The target is a phosphopantetheine-binding protein from Actinomycetes.

Target sequence: MLKITEVRAAVVAEIEALLLEEDEDTAQVRGTARLHDIGLNSLMLARLIVQLEGVVGGDPFVAGLAEIADVRTVDDLVAAYERVAGALGVPVGSPS

Starting nanobody, numbered sequentially along the chain: QVQLQESGGGTVQPGGSLKLSCSAAPELASSILSMGWFRQAPGQEREFVAGILVRYGYPYYADSVKGRFTISRDNAMNAVYLQMNSVKAEDTAVYYCAALVVDRRGGKTGAEDYWGQGTQVTVSS

A model of the two together, with the target as the first chain:
């Protein structure tokens, strides 16, 4: 299970791995970069989502925590998965 | 192996319309994560045209075709269609269907890209 603070690094790492597999430049992977501008077509995005579901422990779009239509940049994707990581961690630290 | 069947290519006048189809075997519907279209003109790199995230039904388009092309999927989720409207000379290319399919061979889960043979679209007067 990934902590919220680890989500950004995991998202960026998975994007870089996909771009390297496609022999694409990874220097442009910044939070404000649009996903299609850095070379993520819909096939790569589908693969990325499946990989992130396995790493983070959930799918924010199926869970209704984010809308896929609102995801345009790396930051948008990070925010979506931070919501999943946050939801999974909610019961931590408050037993009675 | 997954086989993708493409159809609908041909010659069309500038400003005209053409519809491309691509299908996989119906039993693969639950294994397909994404389907879409790429194109390659002579002397150019292959480029993304349009695709759909099958699980969510959400379409994506290259900027060059946005507003002119529409991608859709059938209810069985094993086929996609590319409606090409207001076509331009620069749309002339070989169009390739592609699919991302879950690979469960060997008891491990992965995903593999599969490609069609390509269908020629020619925009000419």
């Amino acid at each position: 299970m990934l902590k919220i603070t680890e989500v950004r690094a995991a998202v960026v790492a998975e994007i870089e791995a996909l771009l390297l597999e496609e022999d694409e430049d990874t220097a442009q992977v910044r939070g404000t970069a649009r996903l299609h501008d850095i070379g993520l077509n819909s096939l790569m995005l589908a693969r990325l989502i499946v990989q992130l579901e396995g790493v983070v422990g959930g799918d924010p779009f199926v869970a209704g925590l984010a809308e896929i239509a609102d995801v345009r940049t790396v930051d948008d994707l990070v925010a979506a998965y931070e919501r999943v990581a946050g939801a999974l961690g909610v019961p931590v630290g408050s037993p009675s | 192996q997954v086989q993708l069947q493409e159809s609908g290519g041909g010659t069309v006048q500038p400003g005209g319309s053409l519809k491309l189809s691509c299908s996989a075997a119906p039993e693969l519907a639950s294994s397909i994560l994404s389907m879409g279209w790429f194109r390659q003109a002579p002397g150019q790199e292959r480029e993304f045209v349009a695709g759909i995230l099958v699980r969510y039904g959400y379409p994506y388009y290259a900027d060059s075709v946005k507003g002119r092309f529409t991608i859709s999927r059938d209810n069985a989720m094993n086929a996609v269609y590319l409606q090409m409207n207001s076509v331009k000379a620069e749309d002339t290319a070989v169009y390739y269907c592609a699919a991302l399919v879950v690979d469960r061979r060997g008891g491990k889960t992965g995903a593999e890209d599969y490609w069609g043979q390509g269908t020629q679209v020619t925009v000419s007067s």

All structures here are models, so every effect on binding is a prediction, not a measurement.

What does S34A do in the nanobody's CDR1? The mutant is predicted to stabilize the complex and becomes the working design. Ala34 rests against the target's Leu43, as serine did, and removing a hydroxyl beside that hydrophobic side chain probably improves the match. Elsewhere, the binder's Arg55 gains contact with target Val62, while its Asp63 loses a hydrogen bond to target His36.

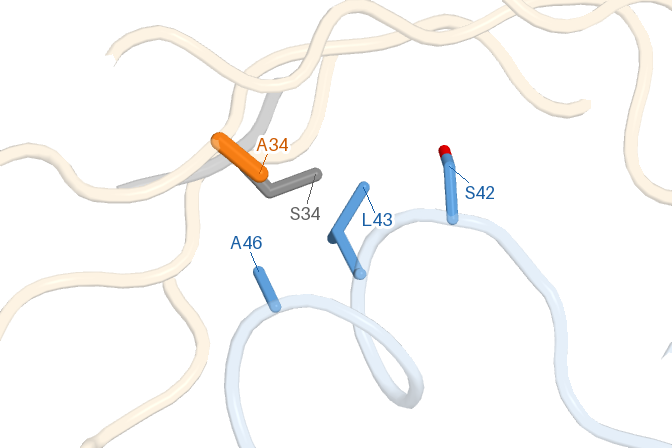
S34A near the target's Ser42, Leu43 and Ala46, with the old side chain in gray, the new one in orange and target residues in blue. These views use one predicted model apiece and draw its polar contacts as dashes; a bond that most other predictions lack is treated as absent in the text.

How does the working design respond to I52G in CDR2? Predicted affinity decreases, so Ile52 stays. Both isoleucine and glycine only graze the target's Ser42, but the binder's Leu53 and Tyr58 lose their contacts with target Ile68. This suggests an indirect role, in which the isoleucine supports the loop that positions those residues.

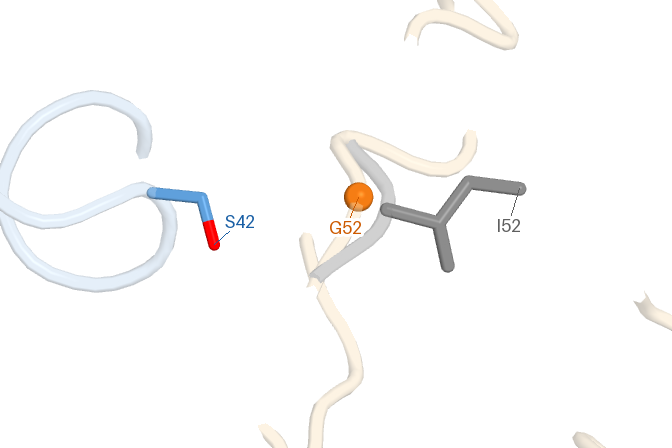
I52G near the target's Ser42.

What follows from combining P59A in CDR2 with A111M in CDR3? The pair is predicted to be advantageous, and both substitutions are carried forward. Position 59 has no lasting contact with the target in either form. Ala111 made a backbone hydrogen bond to the target's Arg47, whereas Met111 in this model lies against Arg47 and Val50. A long, flexible, nonpolar side chain plausibly covers more of that helical surface, although its contribution cannot be separated from that of P59A.

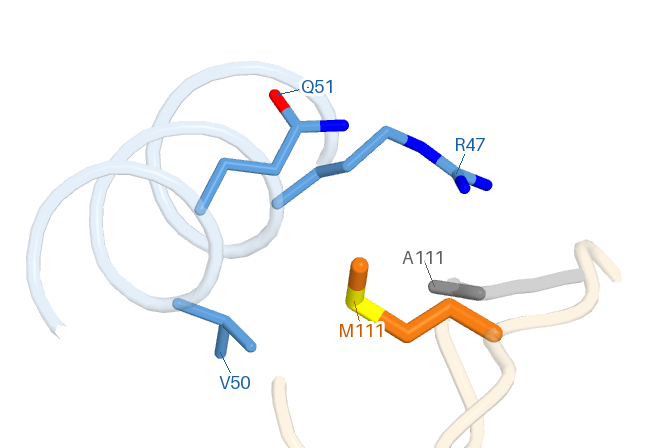
A111M with the target's Arg47, Val50 and Gln51.

How do Y58T in CDR2 and A98M in CDR3 fare together? The mutant is inferior by the score and is set aside. Tyr58 covered the target's Ile68 and Ala69, but the shorter threonine only brushes Ile68. Met98 presses against target Leu43, which alanine hardly reached. In the binder's framework, Phe48 trades target Ser42 for Leu43, and Phe38 loses target Asn41. The cost could come from removing the ring, from crowding around Leu43, or from both.

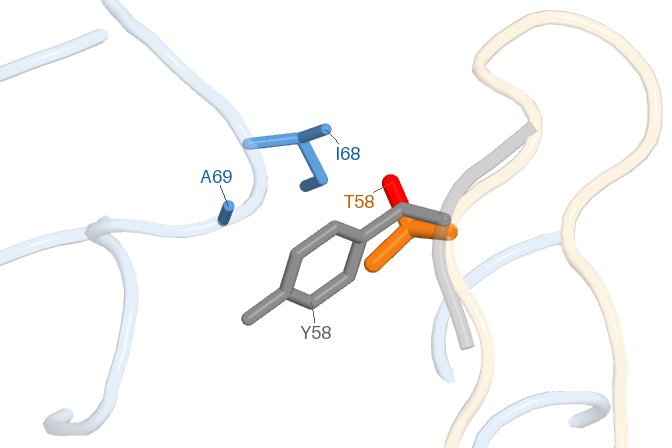
Y58T with the target's Ile68 and Ala69.

What is the effect of L100E in CDR3? It is predicted to destabilize the complex severely, and Leu100 is retained. Leucine sat against the target's Ala46 and Arg47. Glutamate keeps Arg47 and forms a salt bridge with it, but gives up Ala46. The binder's Phe38 also loses target Asn41, and its Tyr56 loses target Ile49. The new ion pair apparently cannot repay the cost of putting a charge where nonpolar packing used to be.

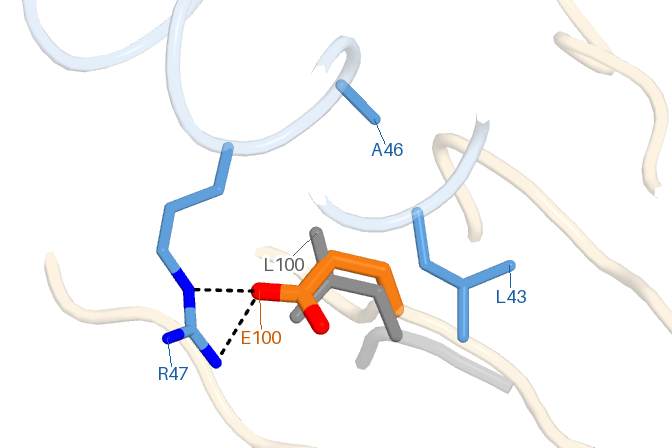
L100E with the target's Leu43, Ala46 and Arg47.

What happens when L33W in CDR1 accompanies Y56S in CDR2? Predicted affinity decreases sharply, and neither is kept. Leu33 touched the target's Val50, while Tyr56 nestled against target Ile49, Asp59, Phe61 and Ile68 and hydrogen-bonded to Asp59. The mutant cannot be placed reliably on the target, so its contacts are unknown. Serine is probably too small to fill the tyrosine's site, and tryptophan may be too bulky, but this pair does not distinguish those causes.

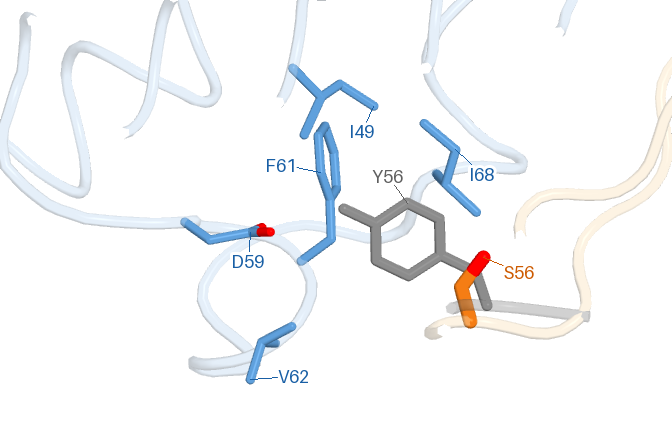
Y56S with the target's Ile49, Asp59, Phe61, Val62 and Ile68.

How does Y58F in CDR2 compare with the working design? It is predicted to be tolerated, with no clear gain, so Tyr58 remains. Phenylalanine covers the target's Ile68 and Ala69 just as tyrosine does. The ring seems to do the work at this nonpolar patch, with little help from the hydroxyl.

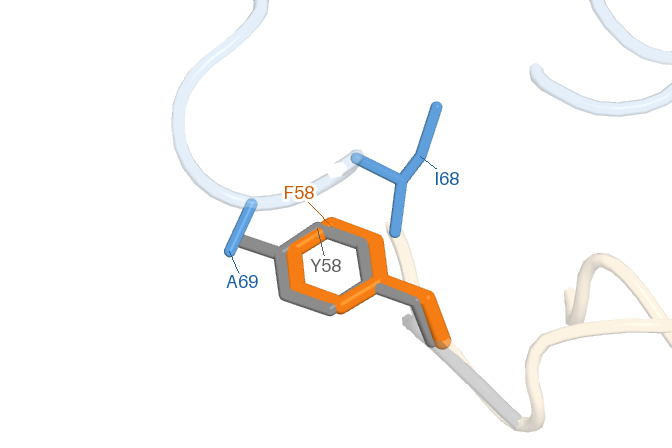
Y58F with the target's Ile68 and Ala69.

What comes of E112S in CDR3? Predicted affinity is essentially unchanged, and the working design keeps Glu112. Both glutamate and serine make only glancing contact with the target's Arg47. Although the original charges are opposite, they form no salt bridge in the model, which probably explains why the acid is dispensable.

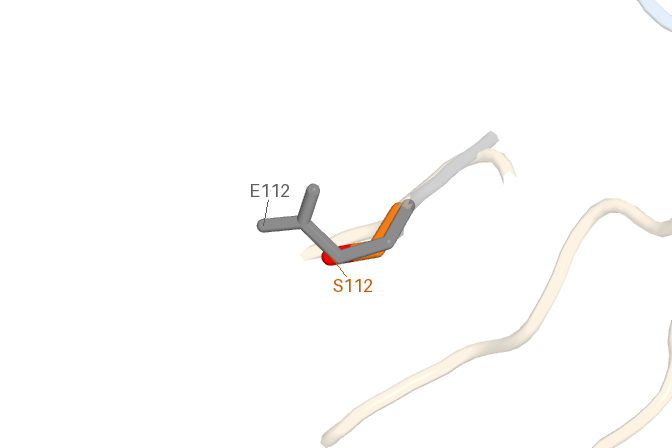
E112S, with no target residue near enough to be drawn.

How does the complex respond to Y56R in CDR2? The substitution is predicted to be highly damaging and is dropped. Tyrosine's packing on the target's Ile49, Asp59, Phe61 and Ile68 gives way to a model with no dependable binding position. Arginine could in principle pair with Asp59, but the other partners are hydrophobic and are likely to suit a flat ring better than a flexible, charged chain.

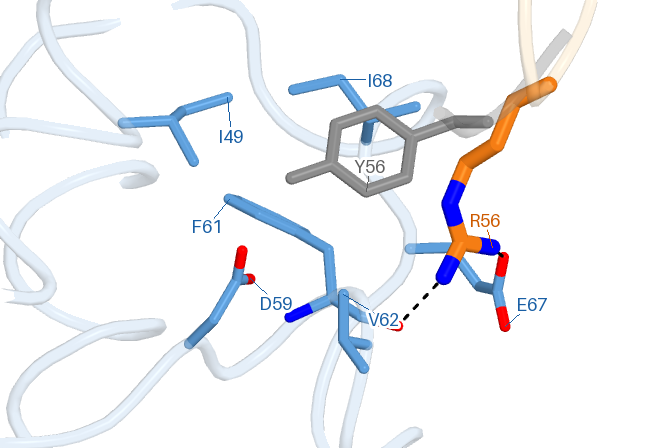
Y56R with the target's Ile49, Asp59, Phe61, Val62, Glu67 and Ile68.

What do R55H and Y56F do as a pair in CDR2? They are predicted to destabilize the complex greatly, so the original residues stay. Arg55 formed salt bridges with the target's Glu53 and Asp59, whereas histidine, shorter and mostly uncharged, holds no consistent contact. Phe56 keeps target Phe61 and Ile68 but loses Ile49 and Asp59, having no hydroxyl for the hydrogen bond. The binder's Phe48 also leaves target Ser42. Both substitutions remove polar links to Asp59, and the penalty cannot be divided between them.

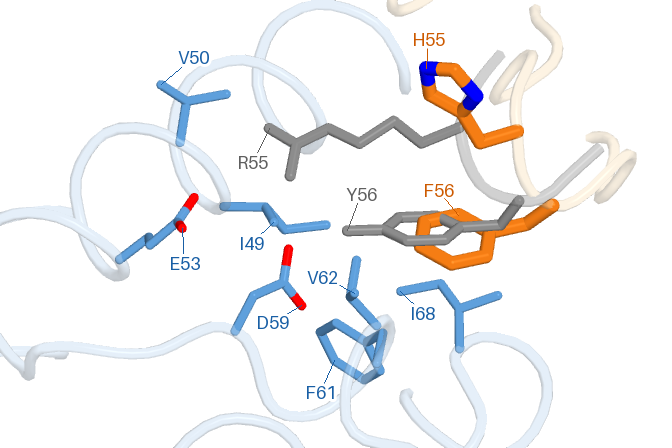
R55H and Y56F with the target's Ile49, Glu53, Asp59, Phe61 and Ile68.

What is the result of I52D in CDR2? By the score, this mutant is inferior, and Ile52 is kept. Aspartate skims the target's Ser42 as isoleucine did, so the contacts do not explain the decline. Taken with the glycine mutant, it suggests that the nanobody needs hydrophobic bulk here to support its own structure.

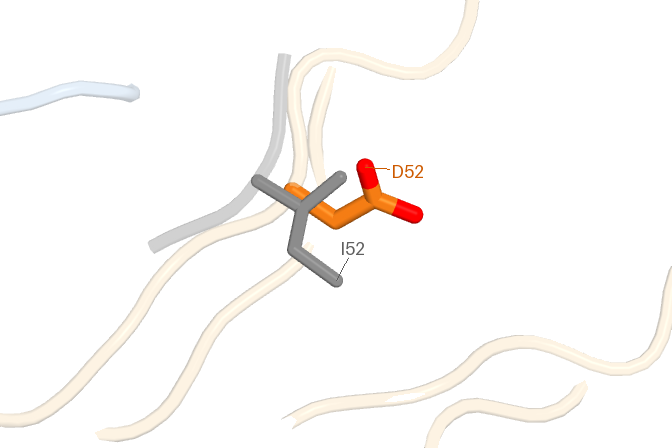
I52D, with no target residue within drawing range.

How does G36P in CDR1 affect the design? Predicted affinity decreases steeply, and Gly36 stays. Glycine made only marginal contact with the target's Leu43, yet with proline the model finds no reliable arrangement of the complex. Proline restricts the backbone and removes an amide hydrogen, so it may distort this part of the nanobody or crowd Leu43.

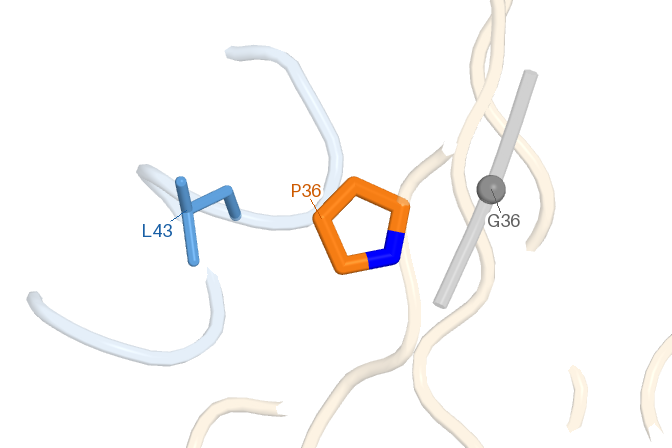
G36P beside the target's Leu43.

What does L53I change in CDR2? The mutant is superior by the score and becomes the working design. Isoleucine preserves leucine's contacts with the target's Ser42, Leu45 and Ala46 but loses Ile68, and the binder's Phe38 no longer rests on target Leu43. These contacts do not account for the improvement. Branching closer to the backbone may steady the loop or fit the helix more closely.

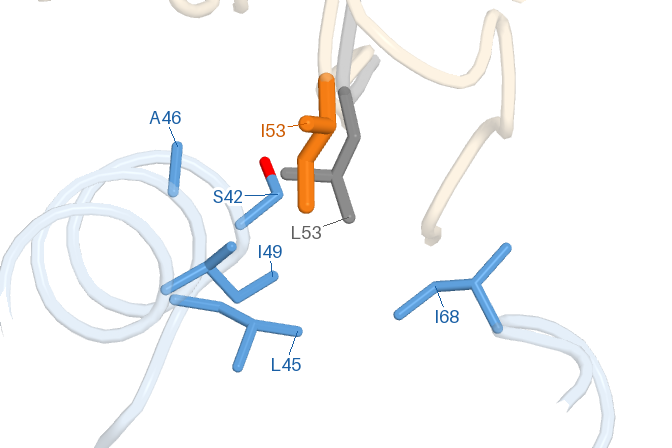
L53I with the target's Ser42, Leu45, Ala46, Ile49 and Ile68.

How does M111L in CDR3 fare? It is predicted to destabilize the complex, so Met111 is retained. In the current working design, methionine makes a backbone hydrogen bond to the target's Arg47 and lies across Arg47, Val50 and Gln51. Leucine keeps all of this except Gln51. Its shorter, branched side chain may follow the helix surface less well.

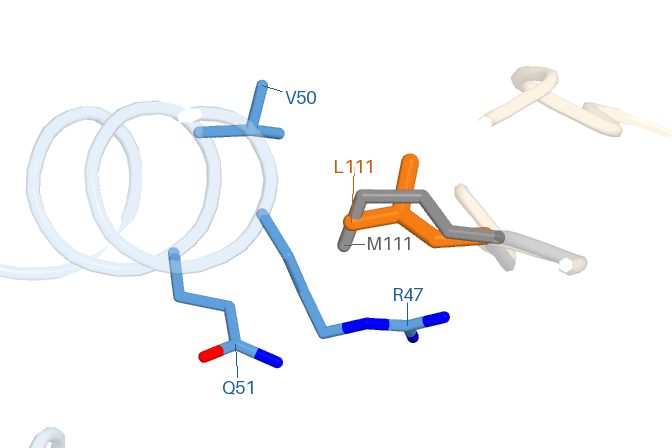
M111L with the target's Arg47, Val50 and Gln51.

What happens with L28P in CDR1 alongside Y58F in CDR2? Predicted affinity holds about level, and neither substitution is adopted. Position 28 has no persistent target contact as leucine or proline, and Phe58 again reproduces tyrosine's packing on the target's Ile68 and Ala69. The binder's Met111 loses target Gln51 with no evident penalty, a reason to doubt that this contact alone explains the M111L result.

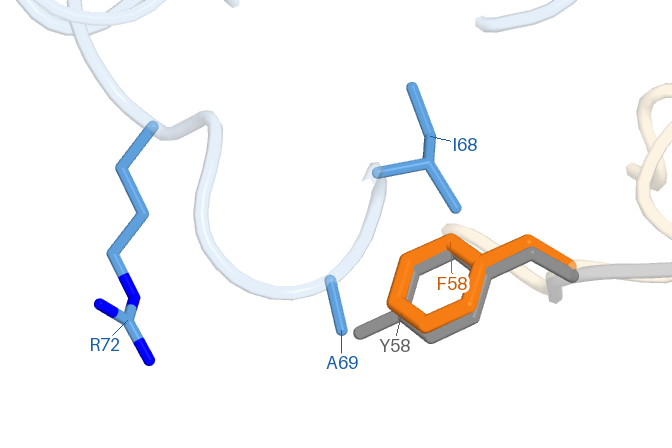
Y58F with the target's Ile68, Ala69 and Arg72.

And what if Y58F is paired with R55T, also in CDR2? This combination is predicted to be severely damaging and is discarded. Phe58 still covers the target's Ile68 and Ala69, but Thr55 loses arginine's salt bridges to target Glu53 and Asp59 and its contact with Val62. The binder's Tyr56 also loses packing on target Asp59, and its Phe48 leaves target Ser42. Since Y58F was neutral both alone and with L28P, the likely cause is the loss of the long, positive side chain at 55.

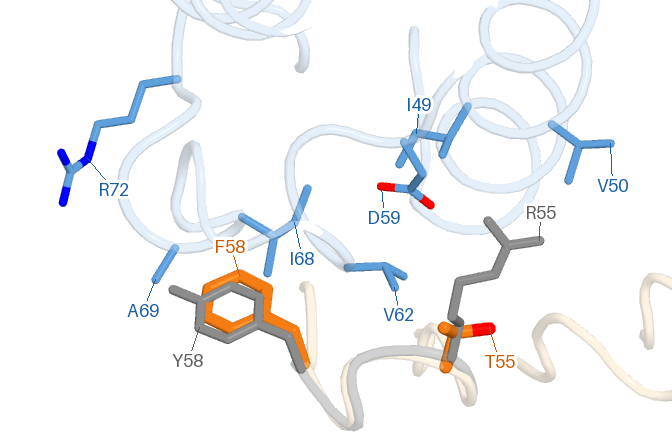
R55T and Y58F with the target's Asp59, Val62, Ile68 and Ala69.

What does Y56I do in CDR2? Predicted affinity decreases drastically, and Tyr56 stays. The tyrosine lay against the target's Ile49, Asp59, Phe61 and Ile68, while the isoleucine mutant yields no trustworthy placement. Hydrophobicity alone seems insufficient, since isoleucine offers neither the ring's reach nor a hydroxyl for Asp59.

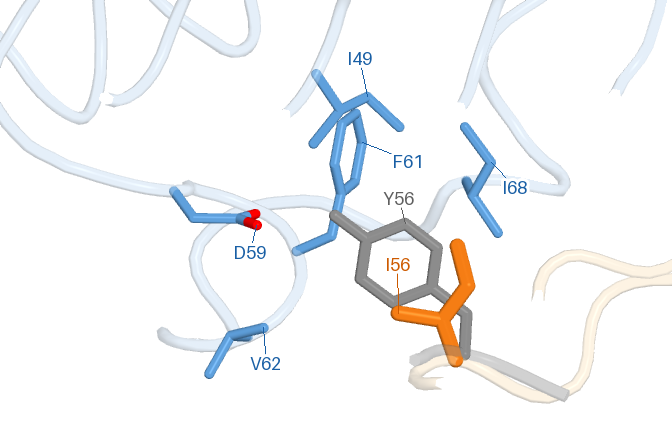
Y56I with the target's Ile49, Asp59, Phe61, Val62 and Ile68.

What is the effect of L33A in CDR1? It is predicted to be tolerated but brings no advantage, so Leu33 remains. In the working design, leucine only grazes the target's Ala46 and Val50, and alanine just brushes Ala46. The binder's Val102 gains contact with Val50, perhaps making up for the little that is lost.

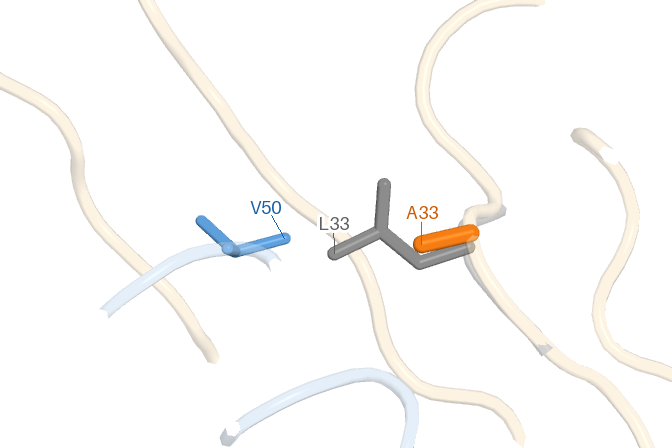
L33A near the target's Val50.

The best design carries S34A, L53I, P59A and A111M. By the score it is far superior to the starting nanobody, though its modeled interface is only moderately certain.

Final sequence: QVQLQESGGGTVQPGGSLKLSCSAAPELASSILAMGWFRQAPGQEREFVAGIIVRYGYAYYADSVKGRFTISRDNAMNAVYLQMNSVKAEDTAVYYCAALVVDRRGGKTGMEDYWGQGTQVTVSS

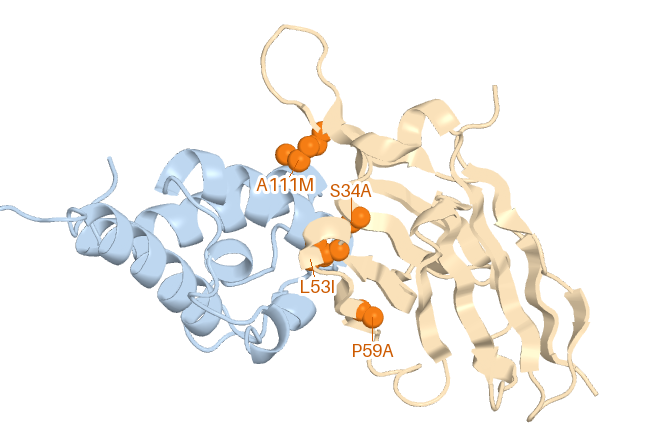
The whole final complex, with the target in pale blue, the binder in pale orange and side chains that differ from the start as orange spheres.

Against this target, the predictions favor an interface anchored by two CDR2 residues. Arg55 supplies a long, positive side chain for the target's Glu53 and Asp59. Tyr56 supplies a ring for target Ile49, Phe61 and Ile68, plus a hydroxyl for Asp59. Nearby, binder position 58 accepts either tyrosine or phenylalanine over target Ile68 and Ala69.

Along the target helix from Ser42 to Gln51, the models prefer well-fitted nonpolar side chains on the binder: alanine at 34, isoleucine at 53, leucine at 100 and methionine at 111. The binder's Phe38, Phe48 and Tyr60 cover target Asn41, Ser42 and Leu45 between them, and its Asp113 pairs with target Arg47 while lying near the like-charged Glu22. Those four binder positions are untested, while positions 28, 33 and 112 show some freedom.

The predictions argue against replacing Arg55 or Tyr56, putting glycine or aspartate at 52, or placing proline at 36. They also disfavor trading the packing of Leu100 for an acid, even when a salt bridge results.